Scientist: The surface this antibody Fv covers on glutaredoxin from Actinomycetes is a patch of helices and loops, where a tryptophan lies among arginines and acidic residues.

The target sequence is: MHDNDSDARVDRLTVYGASWCPDVRRSRALLDRTGIDYDYVDVEADSAAEERVRALQNGARRIPTLLWPDGSHLVEPSDDELSARLV

The starting design is: VH: QVQLVQSGAEVKKPGSSVKVSCKASGGTFSDYAVSWVRQAPGQGLEYLGYIITKRGYTNYNEKFKGRVTITADKSTSTAYMELSSLRSEDTAVYYCARGSGGDGLEGYPLDVWGQGTMVTVSS VL: DVVMTQSPLSLPVTLGQPASISCRSSQSLLDSDGNNFLNWFQQRPGQSPRRLIYKASNRDSGVPDRFSGSGSGTDFTLKISRVEAEDVGVYYCMQALSSLRTFGQGTKLEIK

Predicted complex (target, then binder):
């Protein structure tokens, strides 16, 4: 089933990124060290994900973009910013 | 075998713009991330930003507050850096440098440098 | 932003003697694969920077074996086992963990 309306929101922390980006790798490393479960979505493999990233950023495509179930998001966070959000 | 050749020195007035070119030879330009770094006289190195030539993806040092624009022309294997609203503090040598391997950012960053372009901003 | 701090900023050395330059980062440069994203550059007077060391300890092609890099996480060292006249210049460390790179302040090496 590919057209579930719940696919428009995330059930847990989701990291949008691409494998070539060191900033994505850095933020994922922080999440991995803390042991937090998260989903990872490659925006180059998923056009709907790229559109969601752009919608969060007024058309920009900055990565990583992190989206929480409550609808809040971070774009290109520093490790300090991400750590503060994970408290 | 990869070489980066930059455009010549520029003398500019405050408030104007400068556009520096960086032509690559050797290698495969679409595999590069081209970075721009500047060095004010007697000072250290300051990173300005980069372009991933294959994707057109750019990112910039926030210090420059939208004054810097980095572009690439794949047909001529040339990257460009434009700095606008020039100030005397922008007087520096501007270098391009590339990273390659993987997507140009994950590989061996800044392994080849251009010769530098002196930009002098004086009234 | 990742802050890179070098020590010392000025390093007079007697020809033929060893030299050691320290670089510290404000956050760990170690990734999940065990790589340290720290590079060292040499800038001779009047020249462009030249990369010497990548990923903390790997010497670039054509770099003499008297240059070596070590360290992990936040503390890194560049060593020159026997300083030669051609080694005069400024040495910079640079983090490559973030796509927006940052450099240390530089260490000026000179023969005393």
């Amino acid at each position: 089933m590919h057209d579930n309306d719940s696919d428009a929101r995330v059930d847990r922390l989701t990291v949008y990124g691409a494998s070539w980006c060191p900033d994505v790798r850095r933020s994922r490393a922080l999440l991995d060290r803390t042991g937090i479960d998260y989903d990872y979505v490659d925006v180059e493999a998923d056009s709907a994900a790229e559109e969601r990233v752009r919608a969060l950023q007024n058309g920009a495509r900055r990565i990583p973009t992190l989206l929480w179930p409550d609808g809040s998001h971070l774009v290109e966070p520093s490790d300090d910013e991400l750590s503060a959000r994970l408290v | 075998q990869v070489q980066l050749v930059q455009s010549g020195a520029e003398v500019k007035k405050p408030g104007s713009s400068v556009k520096v070119s960086c032509k690559a030879s050797g290698g495969t330009f679409s595999d590069y991330a081209v970075s721009w770094v500047r060095q004010a006289p007697g000072q250290g190195l300051e990173y300005l930003g980069y372009i991933i030539t294959k994707r057109g993806y750019t990112n910039y040092n926030e210090k420059f507050k939208g004054r810097v624009t980095i572009t690439a022309d794949k047909s001529t294997s040339t990257a460009y850096m434009e700095l606008s609203s020039l100030r005397s503090e922008d007087t520096a040598v501007y270098y391009c440098a590339r990273g390659s391997g993987g997507d140009g950012l994950e590989g061996y960053p800044l392994d080849v440098w251009g010769q530098g372009t002196m930009v002098t901003v004086s009234s | 932003d990742v802050v890179m701090t070098q020590s010392p900023l000025s390093l007079p050395v007697t020809l033929g003697q060893p030299a050691s330059i320290s670089c510290r980062s404000s956050q760990s440069l170690l990734d999940s694969d065990g790589n340290n994203f720290l590079n060292w550059f040499q800038q001779r007077p009047g020249q462009s920077p030249r990369r010497l060391i990548y990923k903390a300890s790997n010497r670039d092609s054509g770099v003499p074996d008297r240059f070596s890099g070590s360290g992990s996480g936040t503390d890194f060292t560049l060593k020159i086992s026997r300083v030669e006249a051609e080694d005069v210049g400024v040495y910079y460390c640079m983090q490559a963990l973030s796509s927006l790179r940052t450099f240390g302040q530089g260490t000026k090496l000179e023969i005393k």

How should I read the comparisons?

Colleague: The structures and binding changes are a computational model's predictions, not observations. Each candidate is compared with the working design, the best so far. Binder residues are marked VH or VL, and the rest belong to the target. Numbering runs sequentially along each chain, not by an antibody scheme.

Scientist: The first candidate combines VH T58Y, VL Q27Y and VL S98D. The threonine's backbone hydrogen-bonds to R62, the glutamine grazes R26 and D79, and the serine hydrogen-bonds to D23. Does binding improve?

Colleague: No, predicted binding declines sharply, and no reliable binding geometry emerges. An aspartate facing D23 could be repelled, but the three effects can't be separated.

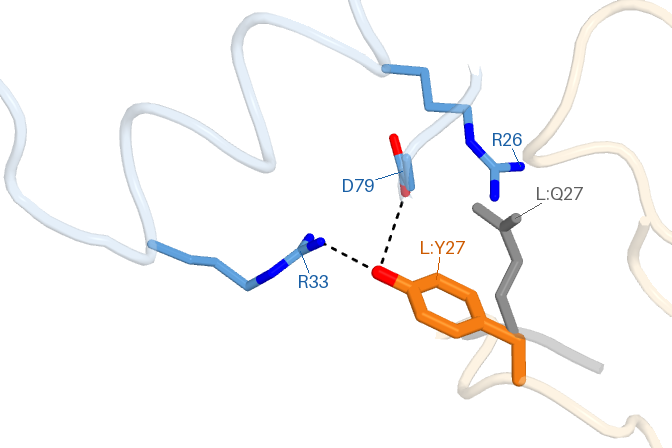
VL Q27Y is shown with the old side chain gray, the new one orange, and target residues R26, R33 and D79 blue. Each close-up shows one of several predicted models, with close polar atoms joined by dashes; the text goes by what most predictions agree on, which may be fewer bonds.

Scientist: VH L105, in CDR-H3, rests against W20 and P22. Is binding impaired by VH L105H?

Colleague: Yes, it's predicted to be impaired. The new contacts are uncertain, but those two rings probably suit a nonpolar leucine better than a polar histidine.

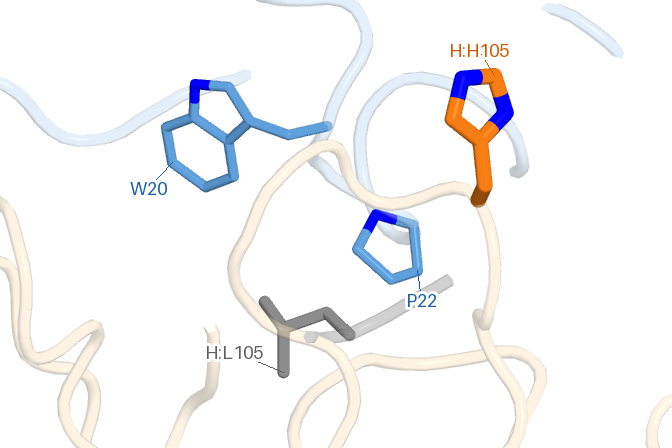
VH L105H is overlaid on the earlier design's pose, with target W20 and P22.

Scientist: Suppose VL Q27N were introduced in CDR-L1, shortening the glutamine that grazes R26 and D79. What would happen?

Colleague: Probably little change in predicted binding. Asparagine brushes D80, and elsewhere VH E106 settles against R25. Trading one marginal contact for another seems to matter little, so the starting design stays.

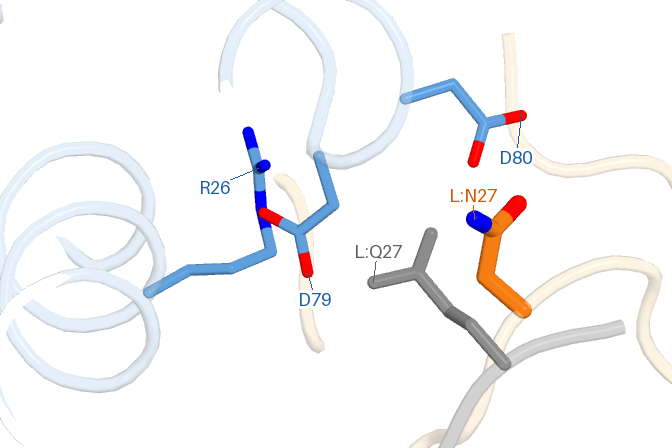
VL Q27N is shown with target R26, D79 and D80.

Scientist: VH D103, in CDR-H3, lies against W20. What would you expect from VH D103L?

Colleague: Much weaker predicted binding, with no dependable placement on the target. Leucine looks a natural partner for tryptophan, but this loop position may need aspartate's polarity or charge.

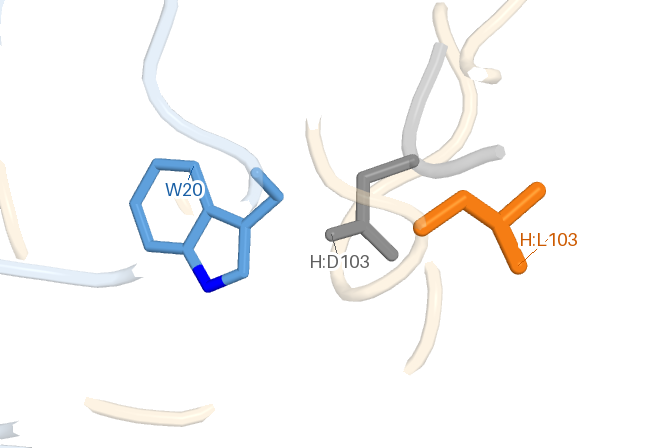
VH D103L is shown with target W20.

Scientist: In the same loop, VH E106 only skims W20, C21 and R25. Does VH E106D leave binding unchanged?

Colleague: No, computed binding goes up, and the swap enters the working design. Aspartate forms a salt bridge with R25, so the shorter side chain apparently places the same charge better. VH Y57 also gains contact with R61, and VH N59 a hydrogen bond to R62.

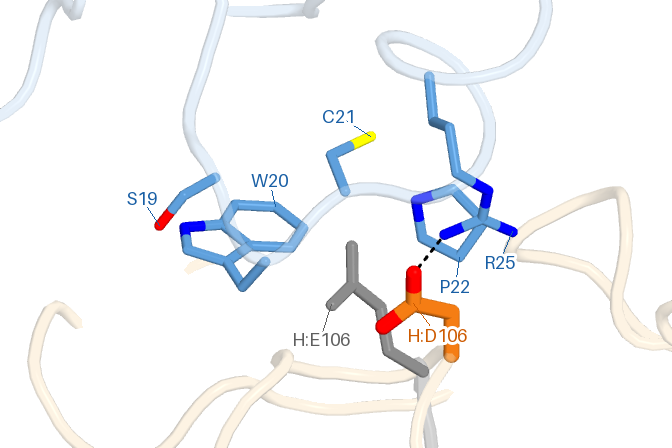
VH E106D is shown with target S19, W20, C21, P22 and R25.

Scientist: What's the verdict on VH R55S, VH N59V and VL S98D together? The arginine currently touches E44, pairs with E50 and bonds through its backbone to R61, despite their like charges. The asparagine hydrogen-bonds to R62 and E76, and the serine to D23.

Colleague: Unfavorable: far weaker predicted binding, without a trustworthy pose. Removing polar partners and putting an acid beside D23 could both contribute, though no single swap can be blamed.

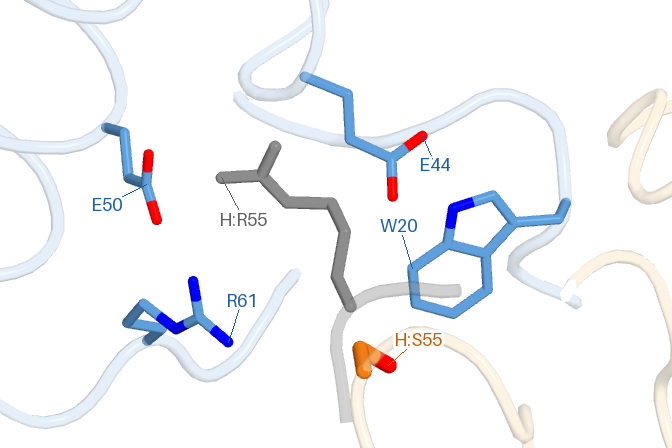
VH R55S is shown with target W20, E44, E50 and R61.

Scientist: VH G56, in CDR-H2, makes a backbone hydrogen bond to R61. Does VH G56D improve on the working design?

Colleague: Yes, modelled binding improves, and the swap is kept. The backbone bond persists, while VH R55 and VH D103 regain contact with W20. No salt bridge appears for the new aspartate, so replacing flexible glycine may simply steady the loop.

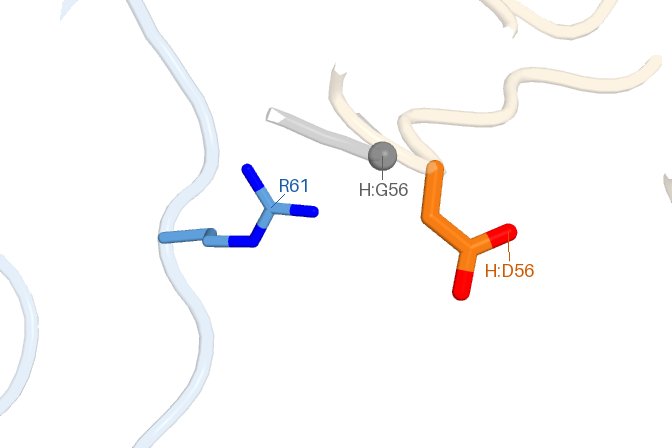
VH G56D is shown with target R61.

Scientist: VH P109, in CDR-H3, has no lasting contact with the target. Is binding impaired by VH P109E?

Colleague: Not at all; it's predicted to be enhanced, and the swap carries forward. Glutamate makes no lasting contact either. Elsewhere, hydrogen bonds form from VH Y57 to R62 and from VL S32 to D32, while VH N59 loses its bond to E76, and VH D103 and VH L105 come off W20. These mixed changes don't clearly explain the gain, which may reflect an altered loop shape.

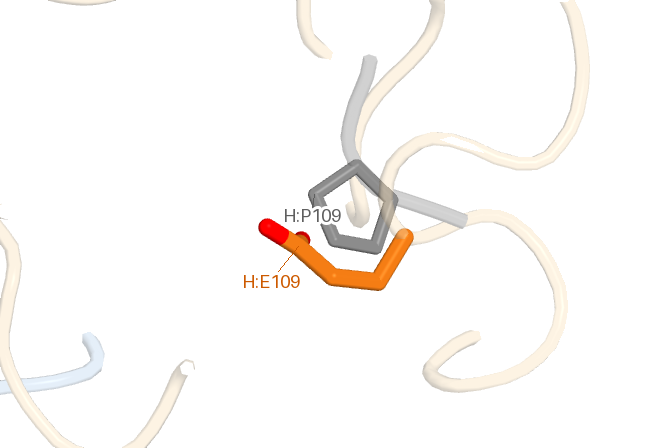
VH P109E is shown, with no target residue close enough to draw.

Scientist: VH D103 now sits against S19. Suppose VH D103N were introduced. What would happen?

Colleague: Binding would be expected to weaken. Asparagine holds no steady target contact, despite its similar shape. Since leucine also fares badly, the negative charge probably matters here.

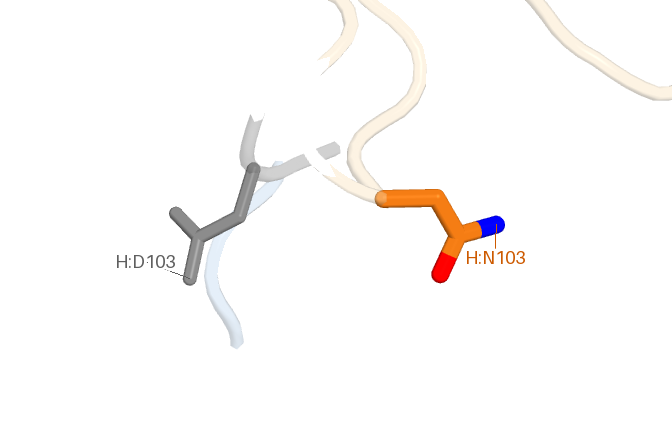
VH D103N is shown with the old binder overlaid on the new pose and no target residue close enough to draw.

Scientist: VH N59, in CDR-H2, now lightly brushes D23, R62 and E76. What should VH N59E do to binding?

Colleague: Weaken it greatly, by the prediction. Glutamate gains a salt bridge with R62 but sits close to acidic D23 and E76. VL S99 gains contacts with P22 and D23, while VH R55 leaves W20. Repulsion from the neighboring acids likely outweighs the new attractions.

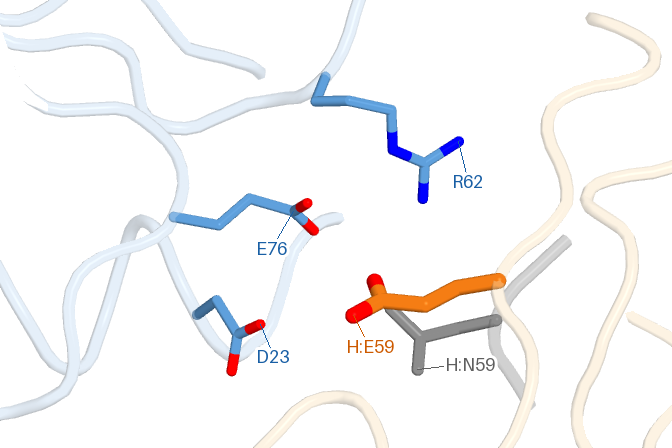
VH N59E is shown with target D23, R62 and E76.

Scientist: VL S98, in CDR-L3, hydrogen-bonds to R26 in the working design. Does VL S98Y leave binding unchanged?

Colleague: No, predicted binding goes far down. Tyrosine lies against R26 and S78 and bonds to the backbone of D79, but VL Q27 loses its own hydrogen bond to D79. The ring may be too bulky for a site that suits serine.

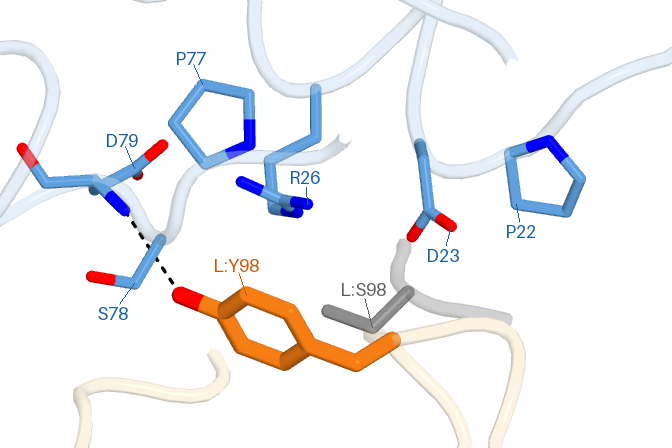
VL S98Y is shown with target P22, D23, R26, P77, S78 and D79.

Scientist: VH Y57, in CDR-H2, nestles against W20, R62 and I63, hydrogen-bonding to R62 and the backbone of I63. What's the verdict on VH Y57F?

Colleague: Unfavorable: much weaker computed binding. Phenylalanine still meets W20 and R62, but the hydrogen bonds and the packing against I63 disappear. Only the hydroxyl is removed, which suggests it anchors this part of the interface.

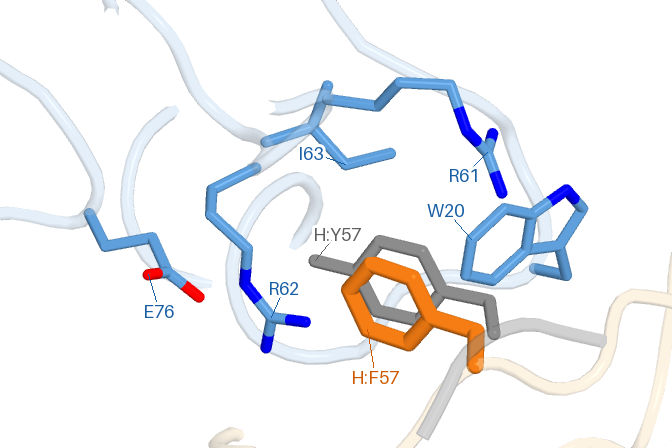
VH Y57F is shown with target W20, R61, R62, I63 and E76.

Scientist: Take VH I52H, VH Y108F and VL F37Q together. The isoleucine touches W20, the tyrosine has no stable target contact, and the phenylalanine leans on R25. Does this candidate bind better?

Colleague: Yes, predicted binding improves, and all three join the working design. Histidine keeps the W20 contact, while neither VH F108 nor VL Q37 steadily touches the target. VL D31 regains a salt bridge with R25, VL S32 leaves D32 to hydrogen-bond with the backbone of R25, and VL A96 loses its backbone bond to R25. A better fit around that arginine may explain the gain, but no one swap can take the credit.

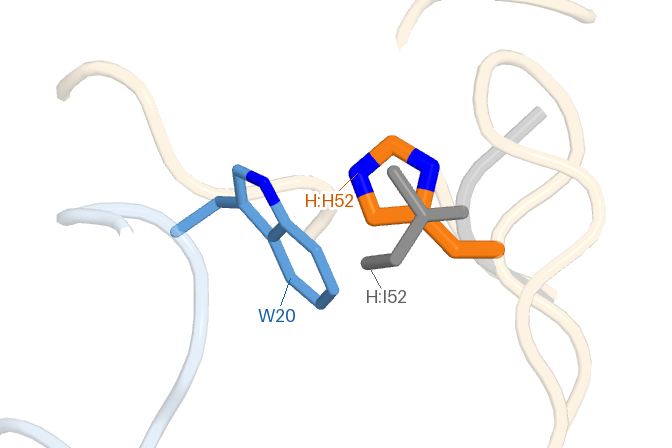
VH I52H is shown with target W20.

Scientist: Consider the reversions VH H52I and VH D56G, plus VL S98R. The histidine contacts W20, the aspartate's backbone bonds to R61, and the serine again bonds to D23. Is binding impaired?

Colleague: Yes, severely, in the prediction. Both reverted positions keep their contacts, but the arginine bonds to the backbone of E76 and approaches positively charged R26 and R62. The binder shifts: VH N59 gains E76 and VH E62 pairs with R62, while VH Y57 loses R61, VH T58 its bond to R62, and VL Q27 its bond to D79. Charge repulsion is plausible, though the reversions may contribute.

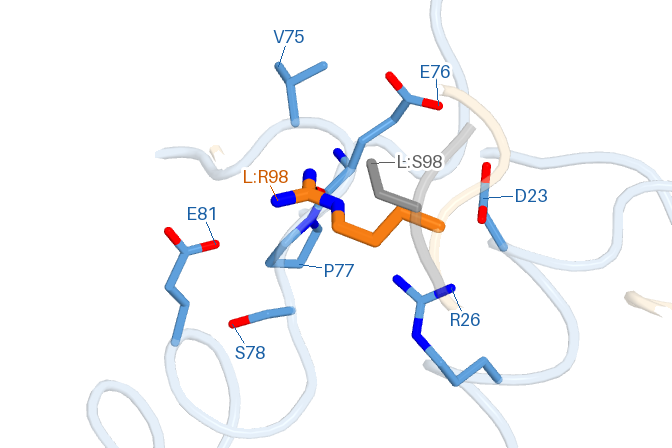
VL S98R is shown with the old binder overlaid on the new pose, among target residues including D23, R26 and E76.

Scientist: Suppose VH D56S were introduced, where aspartate's backbone bonds to R61. What would happen?

Colleague: Little change is predicted, so aspartate stays. Serine keeps the same bond. That fits the idea that having a side chain here matters more than having a charge.

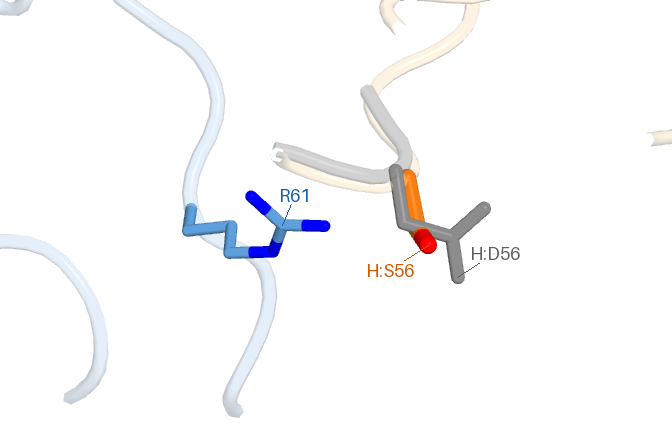
VH D56S is shown with target R61.

Scientist: VL D31, in CDR-L1, lies against R25 and forms a salt bridge with it. What would you expect VL D31W to do?

Colleague: Weaken predicted binding drastically. The complex can't be modelled with confidence, but losing the charge that complements R25 while adding a large ring is a likely cause.

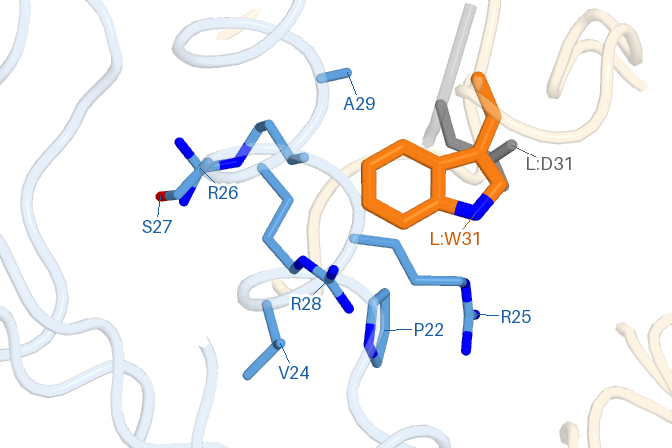
VL D31W is overlaid on the earlier design's pose, among target residues including R25, R28 and A29.

Scientist: Which design comes out best overall?

Colleague: The one carrying VH I52H, VH G56D, VH E106D, VH Y108F, VH P109E and VL F37Q. It is predicted to bind far better than the start, with a confidently modelled interface.

Its sequence is: VH: QVQLVQSGAEVKKPGSSVKVSCKASGGTFSDYAVSWVRQAPGQGLEYLGYIHTKRDYTNYNEKFKGRVTITADKSTSTAYMELSSLRSEDTAVYYCARGSGGDGLDGFELDVWGQGTMVTVSS VL: DVVMTQSPLSLPVTLGQPASISCRSSQSLLDSDGNNQLNWFQQRPGQSPRRLIYKASNRDSGVPDRFSGSGSGTDFTLKISRVEAEDVGVYYCMQALSSLRTFGQGTKLEIK

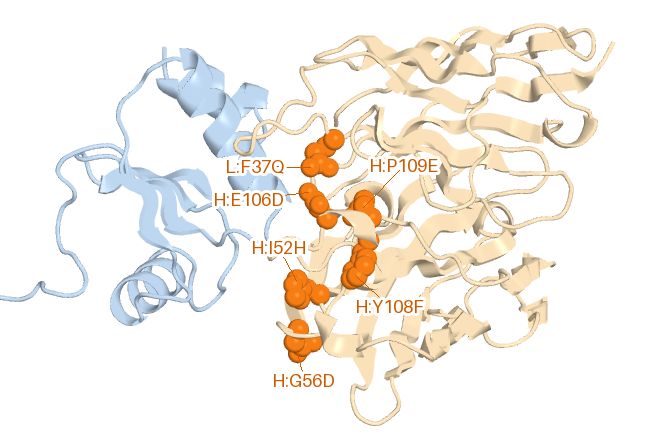
The whole final complex is shown with the target pale blue, the binder pale orange, and side chains that differ from the start as orange spheres.

Scientist: So what does this target want from a binder?

Colleague: The predictions favor a CDR-H2 that covers W20 with VH H52, VH R55 and VH Y57, and uses its backbone to hydrogen-bond with R61 and R62. VH R55 also pairs with E44, and VH Y57 needs its hydroxyl to bond with the backbone of I63.

On the helical side, they favor an acid at VL D31 for R25, nonpolar VL L97 against R26, and small hydroxyl side chains at VL S98 and VL S99 for D23 and at VL S32 for the backbone of R25. In CDR-H3 they prefer the acids VH D103, VH D106 and VH E109, although none holds a steady contact in the final model.

VL Q27 tolerates asparagine, and VH D56 tolerates serine. The predictions argue against bulky rings at VL D31 or VL S98, histidine at VH L105, and new charges beside like charges, even where a salt bridge is on offer.